A tyrosine on a helix, a turn away from a pair of acidic residues, gave this binding site its character: an aromatic surface to lean against, with negative charge close by. It belonged to the ATP-dependent Clp protease adaptor ClpS from Chitinophagales, and the binder was an antibody Fv. Every structure and binding effect described here was computed rather than measured.

Target sequence: METEVLPIEKVAGPDTTGGARVILFNDDYHTFDEVIYQLILAINCSYKVGEKMAQTVHTEGKCLVYVGPMEECLSVSAILEEIDLKTQIDFD

Starting design: VH: DVQLVESGGGLVQPGGSRKLSCAASGFTFSEHPFHWVRQAPEMGLEWVAYISKKGSIKYYGDTVKGRFTISRDNPKNTLFLQMTSLRSEDTAMYYCARGRNSGRGRDHPMDYWGQGTSVTVSS VL: NIMLTQSPSSLAVSAGERVTMSCKSTQSLSSFVGKNNDLAWYQQKPGQSPKLLIYWGSTRYSGVPDRFTGSGSGTDFTLTINSVQPEDLAVYYCHQARIPRTFGGGTKLEIK

Structure prediction before any mutation:
């Protein structure tokens, strides 16, 4: 099993609108628990999934944390940035 | 010397309010998260609240959520616990405790504790 | 919520004896990779505030005598005092660091 962190939500089928992605970036002043619990709030993931995402951010500098319609990605990004986490929304 | 000194306890009637303070010295206060932990007479320890270094992140135990507010004043090196809607079961010794800000960050052990301040909620 | 059950609730031993006490959690406290566990042990001597002994399951805090050893992983944890000293009379609490944070009920150690 790869150690890759997966989003909580299932990837939508081919007939959904949306393709935006929220990327979370590392910083030097949030604890892992602060990141994990903000992820749980933002994307409704399990503690274990949030922990893997926080690990990925720490080791790789960034992590994909959400895939979905732009409206949902904007909400996720806003929640993460409430505590000054750095995010970016990408789309293809 | 690391020092944490709680104050503001005392006797309070049910339904009343009380604000506890914790004065810190001997270290850089703003580099540490903090906790409040309480202990009812002849009972075990109960975690009450957490606040992040900047004060922007706060977590509460289920028994106090909605009634207690943790806050900090970093320029004054002071931690606070505002208690409202007090009940007899809130009677306890209240400790402030310094969280560790290690590079690992996951386990926030409380490495220094104050002496406590006593709150008695008497019906 | 993660609950911690400590056993025994109390015990009495003679100085120099080896003591073990247990802390069991309702959920695994294992961290993402490696041997870290989100569990700590605190000592509270009579009339004093708690002091940190062990964190991450088995890491001894600075200044803690090496007779104190934390072991275990996942859901089962043990604090061992290899040769109990009179000053070890205390209540010992385990603590888990997930939200909401919780303590075990404590194990009271008395010296005969």
């Amino acid at each position: 099993m790869e150690t890759e962190v997966l989003p909580i939500e299932k990837v939508a089928g081919p007939d959904t609108t949306g393709g935006a992605r929220v990327i979370l970036f590392n910083d030097d002043y949030h604890t892992f628990d602060e990141v994990i619990y903000q992820l749980i709030l933002a994307i409704n993931c399990s503690y274990k999934v949030g922990e893997k995402m926080a690990q990925t951010v720490h080791t790789e500098g960034k992590c994909l944390v959400y895939v979905g319609p732009m409206e949902e990605c904007l909400s996720v990004s806003a929640i993460l940035e409430e505590i000054d986490l750095k995010t970016q929304i990408d789309f293809d | 010397d690391v020092q944490l000194v709680e104050s503001g306890g005392g006797l309070v009637q049910p339904g009343g309010s009380r604000k506890l303070s914790c004065a810190a010295s001997g270290f850089t206060f703003s580099e540490h998260p903090f906790h409040w932990v309480r202990q009812a007479p002849e009972m075990g320890l109960e975690w009450v609240a957490y606040i992040s270094k900047k004060g922007s992140i706060k977590y509460y135990g289920d028994t106090v959520k909605g009634r207690f507010t943790i806050s900090r004043d970093n320029p004054k090196n002071t931690l606070f616990l505002q208690m409202t809607s007090l009940r007899s079961e809130d009677t306890a010794m209240y400790y402030c405790a310094r969280g560790r800000n290690s590079g690992r960050g996951r386990d926030h052990p409380m490495d220094y504790w104050g002496q406590g301040t006593s709150v008695t909620v008497s019906s | 919520n993660i609950m911690l059950t400590q056993s025994p609730s109390s015990l009495a031993v003679s100085a120099g004896e080896r003591v073990t006490m247990s802390c069991k959690s309702t959920q695994s406290l294992s961290s993402f990779v490696g041997k870290n566990n989100d569990l700590a042990w605190y000592q509270q001597k009579p009339g004093q505030s708690p002091k940190l002994l062990i964190y991450w399951g088995s890491t001894r805090y600075s200044g803690v005598p090496d007779r104190f050893t934390g072991s275990g992983s996942g859901t089962d944890f043990t604090l061992t005092i290899n040769s109990v000293q009179p000053e070890d009379l205390a209540v010992y609490y385990c603590h888990q660091a997930r939200i909401p944070r919780t303590f075990g009920g404590g194990t009271k150690l008395e010296i005969k």

Binder residues are marked VH or VL and numbered sequentially along each chain, while unmarked residues belong to the target. In the starting model, VH Y59 and VL I99 lay against that tyrosine, Y37. Of the acidic pair, D33 formed salt bridges with VH R106 and VL R101, and E34 hydrogen bonded to VH Y50. Each new design was made from the best design so far, and its edits were kept only if predicted binding improved.

In the computational screen, VL I99F was predicted to weaken binding. This CDR-L3 isoleucine had rested on Y37 and hydrogen bonded to it through its backbone. With phenylalanine there, the complex could not be modelled reliably, so the contacts offered no explanation.

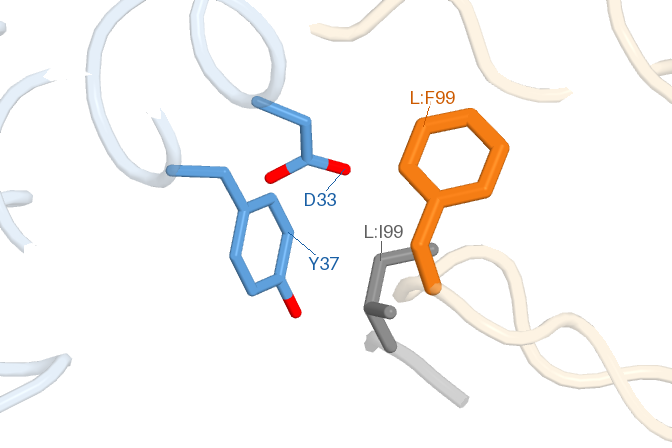
VL I99F beside D33 and Y37, with the old side chain in gray, the new one in orange and target residues in blue. In every panel, a dashed line is a polar contact in that particular model; the description keeps to bonds found in a majority of the models.

VH S52H/G105W appeared to compromise modelled binding. VH S52 in CDR-H2 had only grazed E34, and VH G105 in CDR-H3 had brushed T31 and F32. The design had no dependable pose. Rings in place of such small residues may have crowded the interface, though either edit could have been responsible.

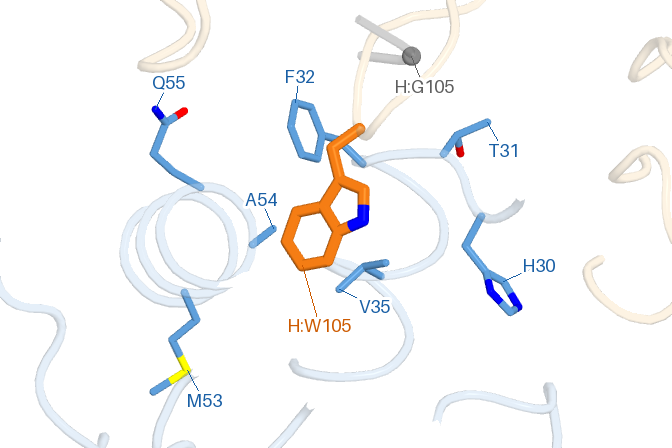
VH G105W laid onto the earlier pose, near H30, T31 and F32.

Placed in the best design so far, VH Y59V shifted predicted binding unfavorably. The CDR-H2 tyrosine had packed against Y37, and no convincing pose emerged without it. A short, branched valine probably could not reach as far or offer the same broad face.

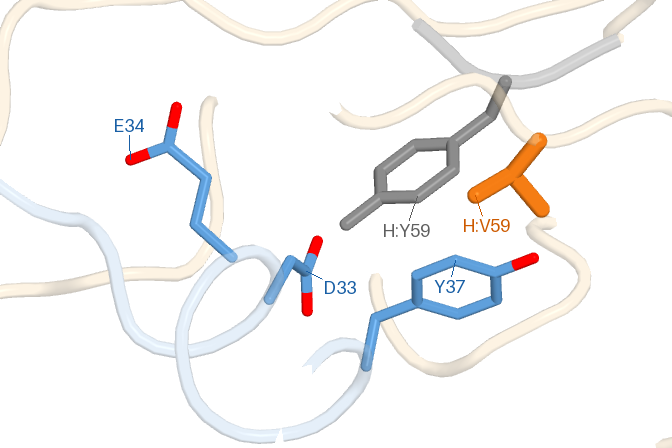
VH Y59V with D33, E34 and Y37.

Against the best design so far, VH Y50H/VL R98K was expected to bind worse. VH Y50 had hydrogen bonded to E34, and VL R98 had lain against Y47. Histidine lacks tyrosine's reach, and lysine keeps arginine's charge without its flat end. Either change might have mattered, but the new pose was too uncertain to tell.

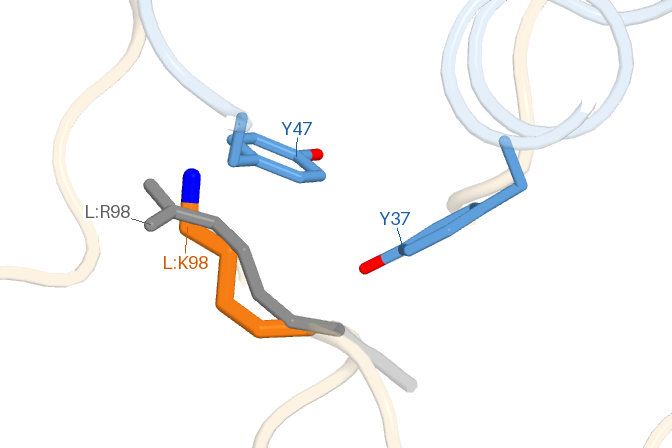
VL R98K overlaid on the earlier pose, with Y37 and Y47.

VH G105H was predicted to leave binding about unchanged. Glycine had skimmed T31 and F32, while histidine skimmed only T31. Next door, VH R104 gained a salt bridge to D28, with no evident net benefit. The loop seemed to have room for this ring but little use for it.

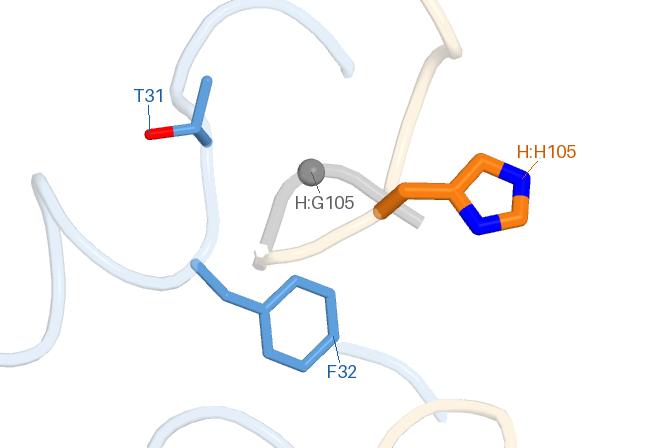
VH G105H next to T31 and F32.

In the calculations, VH I57V appeared to boost binding, and it was carried forward. Valine, one carbon smaller, sat against E34 and I83 just as isoleucine had. The salt bridge from VH R104 to D28 turned up again, but it had brought no gain in the previous design. The smaller side chain may have let CDR-H2 settle more comfortably, though the contacts did not reveal why it helped.

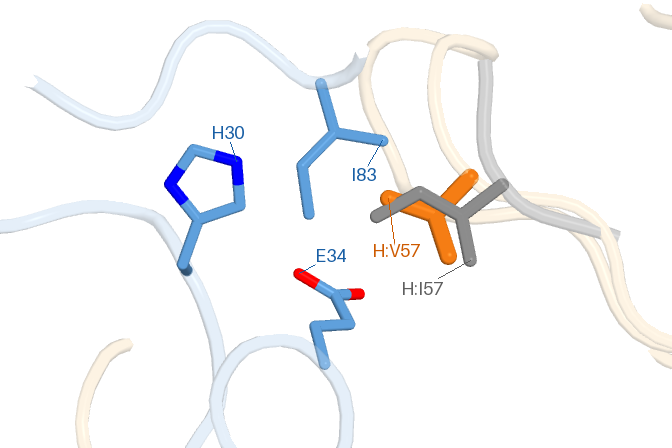
VH I57V among H30, E34 and I83.

Added to the best design so far, VH G105Y/VL I99L left predicted binding roughly where it was. Leucine preserved both the packing and the backbone hydrogen bond with Y37, and the new tyrosine only grazed F32. VH R104 traded D28 for D27 as its salt bridge partner, and also reached F32 and the backbone of H30. That rearrangement brought no overall advantage.

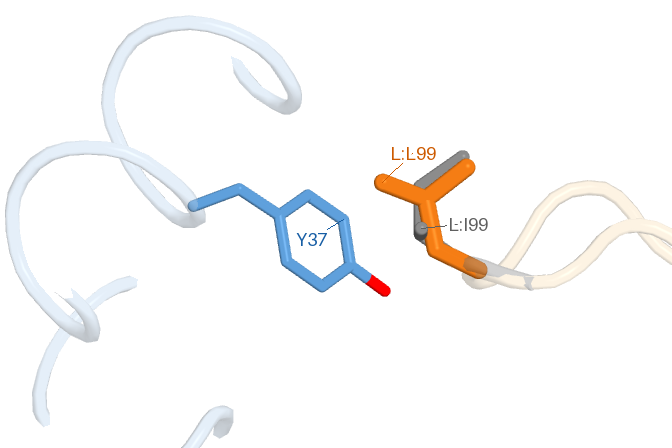
VL I99L beside Y37.

Compared with the best design so far, VH R104K was expected to bind about equally well. Lysine stayed against H58 but gave up the salt bridge to D28, while VH G105 gained a hydrogen bond to F32, backbone to backbone. Either the salt bridge was worth little or the new bond made up for it.

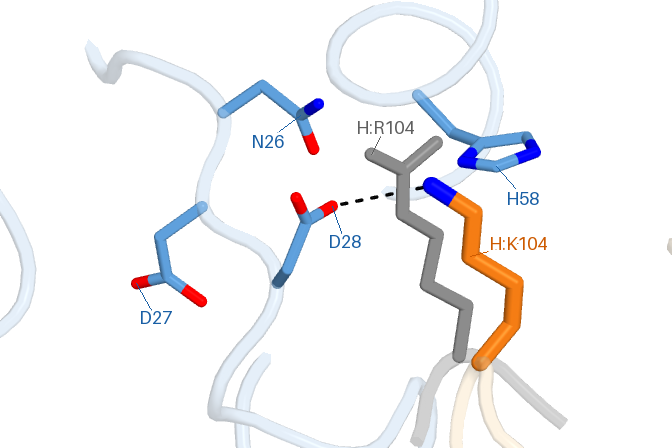
VH R104K with D27, D28 and H58.

In the screen, VL D38L/R98I was predicted to weaken binding greatly. VL R98 had both packed against Y47 and hydrogen bonded to it, while VL D38 in CDR-L1 had made only glancing contact there. No reliable pose was found. Purely hydrophobic side chains cannot supply that hydrogen bond, and removing both charges may also have unsettled the binder's own loops.

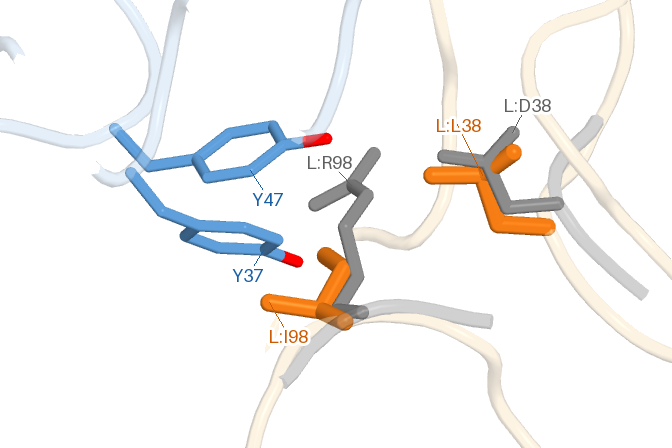
VL D38L/R98I near Y37 and Y47.

VH N101G/VL R98M appeared to compromise computed binding. VH N101 had no lasting target contact, and glycine merely brushed T31. Methionine lay against Y47 and K48 but lacked arginine's hydrogen bond. The pose shifted, bringing VH Y50 and VH V57 onto Y37 and bonding the VL S30 backbone to K48, while the hydrogen bonds from VH Y50 to E34 and from VL I99 to Y37 disappeared. The new contacts apparently did not repay those losses.

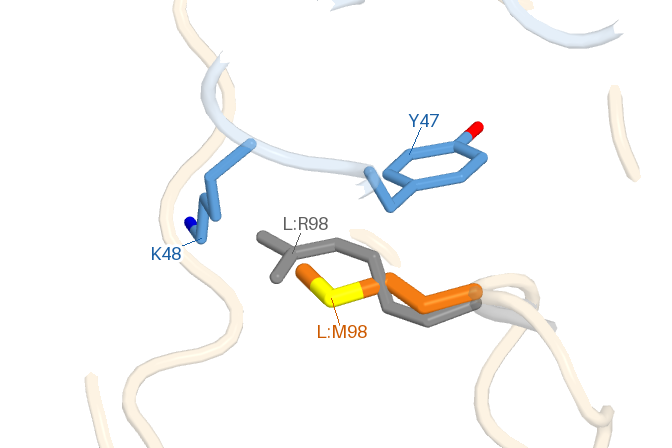
VL R98M with Y47 and K48, the old binder laid onto the new pose.

Introduced into the best design so far, VH Y59K/VL I99V shifted predicted binding sharply for the worse. Both original residues had pressed on Y37, and the design could not be placed with confidence. Swapping a ring for a flexible, charged chain while shortening the other residue probably left Y37 poorly covered, in keeping with the earlier result for VH Y59V.

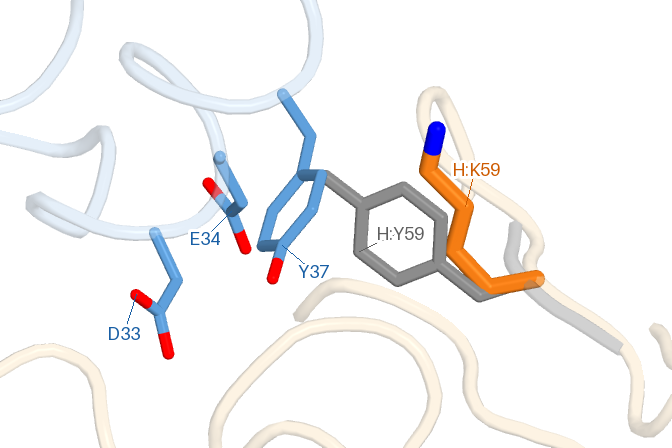
VH Y59K superimposed on the earlier pose, with D33, E34 and Y37.

Versus the best design so far, VH K54R/VL F32E was predicted to bind better, and both edits were kept. Arginine rested on Y29 as lysine had. In CDR-L1, phenylalanine had packed against E51 and Q55. Glutamate kept the E51 packing, added a backbone hydrogen bond to it and formed a salt bridge with K48, while VL V33 also came against E51. Pairing an acid with the target's lysine was a plausible source of the gain, but neither edit was tested alone.

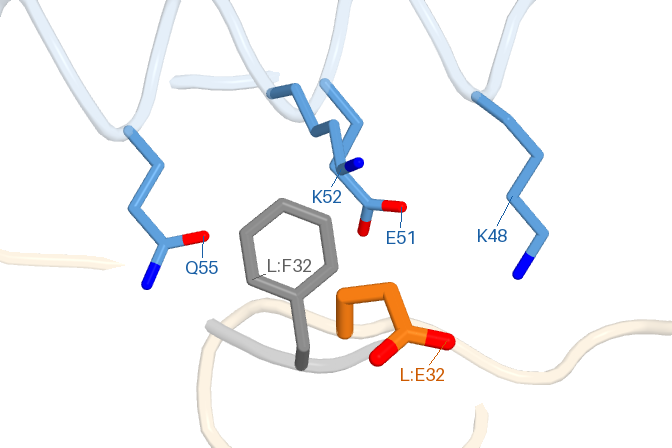
VL F32E among K48, E51, K52 and Q55.

VH Y50R/G105N was predicted to weaken binding. Arginine turned the hydrogen bond with E34 into a salt bridge, asparagine made a backbone hydrogen bond to F32 where glycine had hardly touched, and VH R106 gained packing on F32. These apparent gains did not explain the result. One possibility is that burying a charge at VH position 50 cost more than the salt bridge returned.

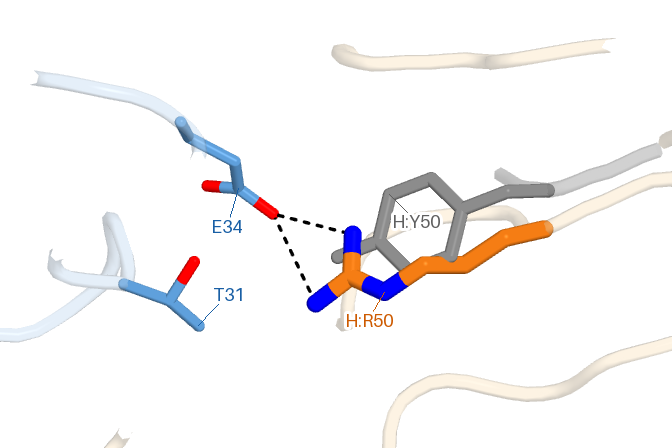
VH Y50R beside T31 and E34.

According to the modelling, VH S56Y/VL I99T appeared to compromise binding severely. The CDR-H2 serine had sat lightly by H30, I83 and D84, and the isoleucine had held Y37. With no trustworthy pose, the cause stayed open: tyrosine may have been too bulky for its spot, or threonine too small and polar to cover Y37.

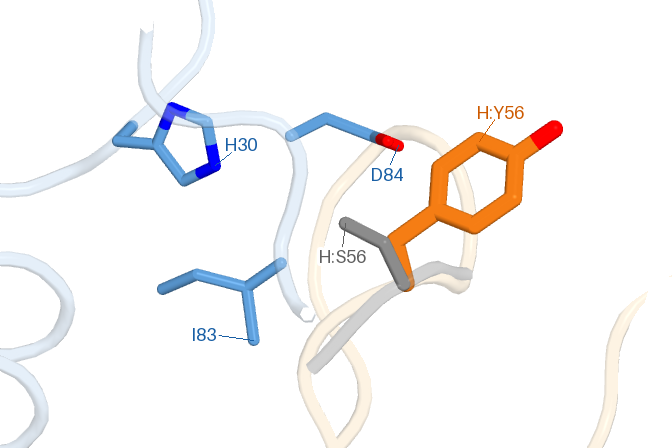
VH S56Y laid onto the earlier pose, near H30, I83 and D84.

Placed in the best design so far, VL K35Q left predicted binding about where it was. Neither lysine nor glutamine made persistent contact from this CDR-L1 position, which probably explained the indifference. VL E32 picked up some packing against K48, to no clear effect.

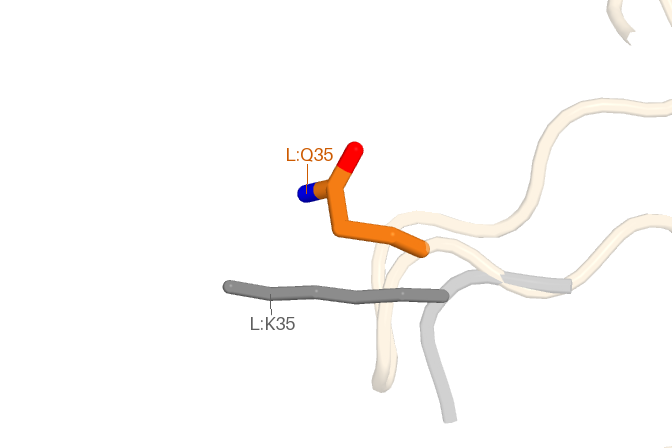
VL K35Q, with no target residue close enough to be drawn.

Relative to the best design so far, VH V57K/G105A was expected to bind far worse. Valine had nestled against E34 and I83, glycine had just reached F32, and the new design gave no reliable pose. Since a histidine had been tolerated at VH position 105, lysine was the likelier culprit, though it was not tested separately. Even with E34 nearby, a long, charged chain may have suited the hydrophobic I83 poorly.

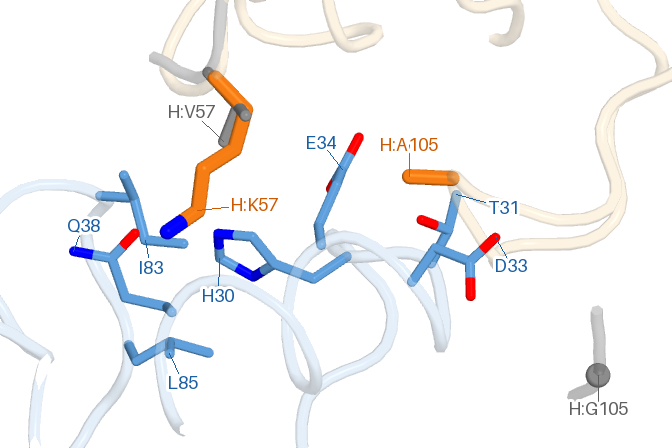
VH V57K/G105A overlaid on the earlier pose, with target residues including T31, E34 and I83.

In the screen, VH S56N/VL I99F was predicted to strengthen binding greatly, and both edits were kept. Where serine had hardly touched the target, asparagine's longer amide side chain hydrogen bonded to D84 and the backbone of I83. Phenylalanine lost the backbone hydrogen bond to Y37 but packed against both D33 and Y37. Around them, VH Y59 bonded to Q38, VH R106 met F32 and VL P100 joined in on Y37. VL I99F alone had hurt the starting design, so either its effect depended on the surrounding edits or the asparagine outweighed its cost.

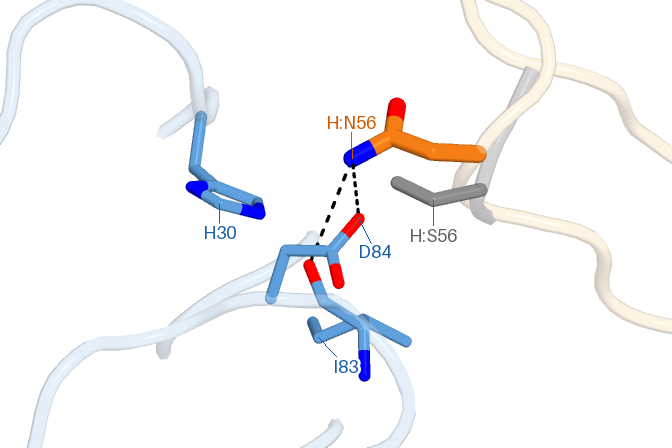
VH S56N with H30, I83 and D84.

That design was the best overall, carrying VH K54R/S56N/I57V and VL F32E/I99F. It had a confidently modelled interface and was predicted to bind far better than the start.

Final design: VH: DVQLVESGGGLVQPGGSRKLSCAASGFTFSEHPFHWVRQAPEMGLEWVAYISKRGNVKYYGDTVKGRFTISRDNPKNTLFLQMTSLRSEDTAMYYCARGRNSGRGRDHPMDYWGQGTSVTVSS VL: NIMLTQSPSSLAVSAGERVTMSCKSTQSLSSEVGKNNDLAWYQQKPGQSPKLLIYWGSTRYSGVPDRFTGSGSGTDFTLTINSVQPEDLAVYYCHQARFPRTFGGGTKLEIK

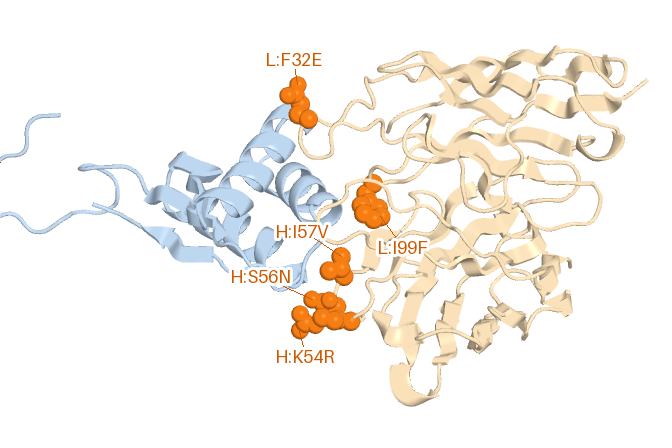
The whole final complex, with the target in pale blue, the binder in pale orange and side chains that differ from the start as orange spheres.

For this target, the predictions favored covering Y37 with an aromatic ring at VH 59 and a sizeable hydrophobic residue at VL 99, where isoleucine and leucine both served and phenylalanine featured in a gain only alongside other edits. They favored keeping VH Y50 to hydrogen bond with E34 and VL R98 to lie against Y47. VH R106, never edited, bridged to D33 and E51 in both the first and final models. Near I83 and D84, the preferred arrangement was a compact hydrophobic residue at VH 57 beside a hydrogen-bonding amide at VH 56. Arginine at VH 54 and glutamate at VL 32 were favored as a pair, although the salt bridge to K48 did not persist in the final model.

VH 104, VH 105 and VL 35 each accepted a substitution without benefit. The predictions went against designs that stripped bulk from around Y37, replaced VH Y50 or VL R98, put rings at VH 52 or VH 56, or placed a charge at VH 57, though most of that evidence came from paired edits. Acidic as the site was, they favored well-fitted packing and well-placed hydrogen bonds over extra positive charge.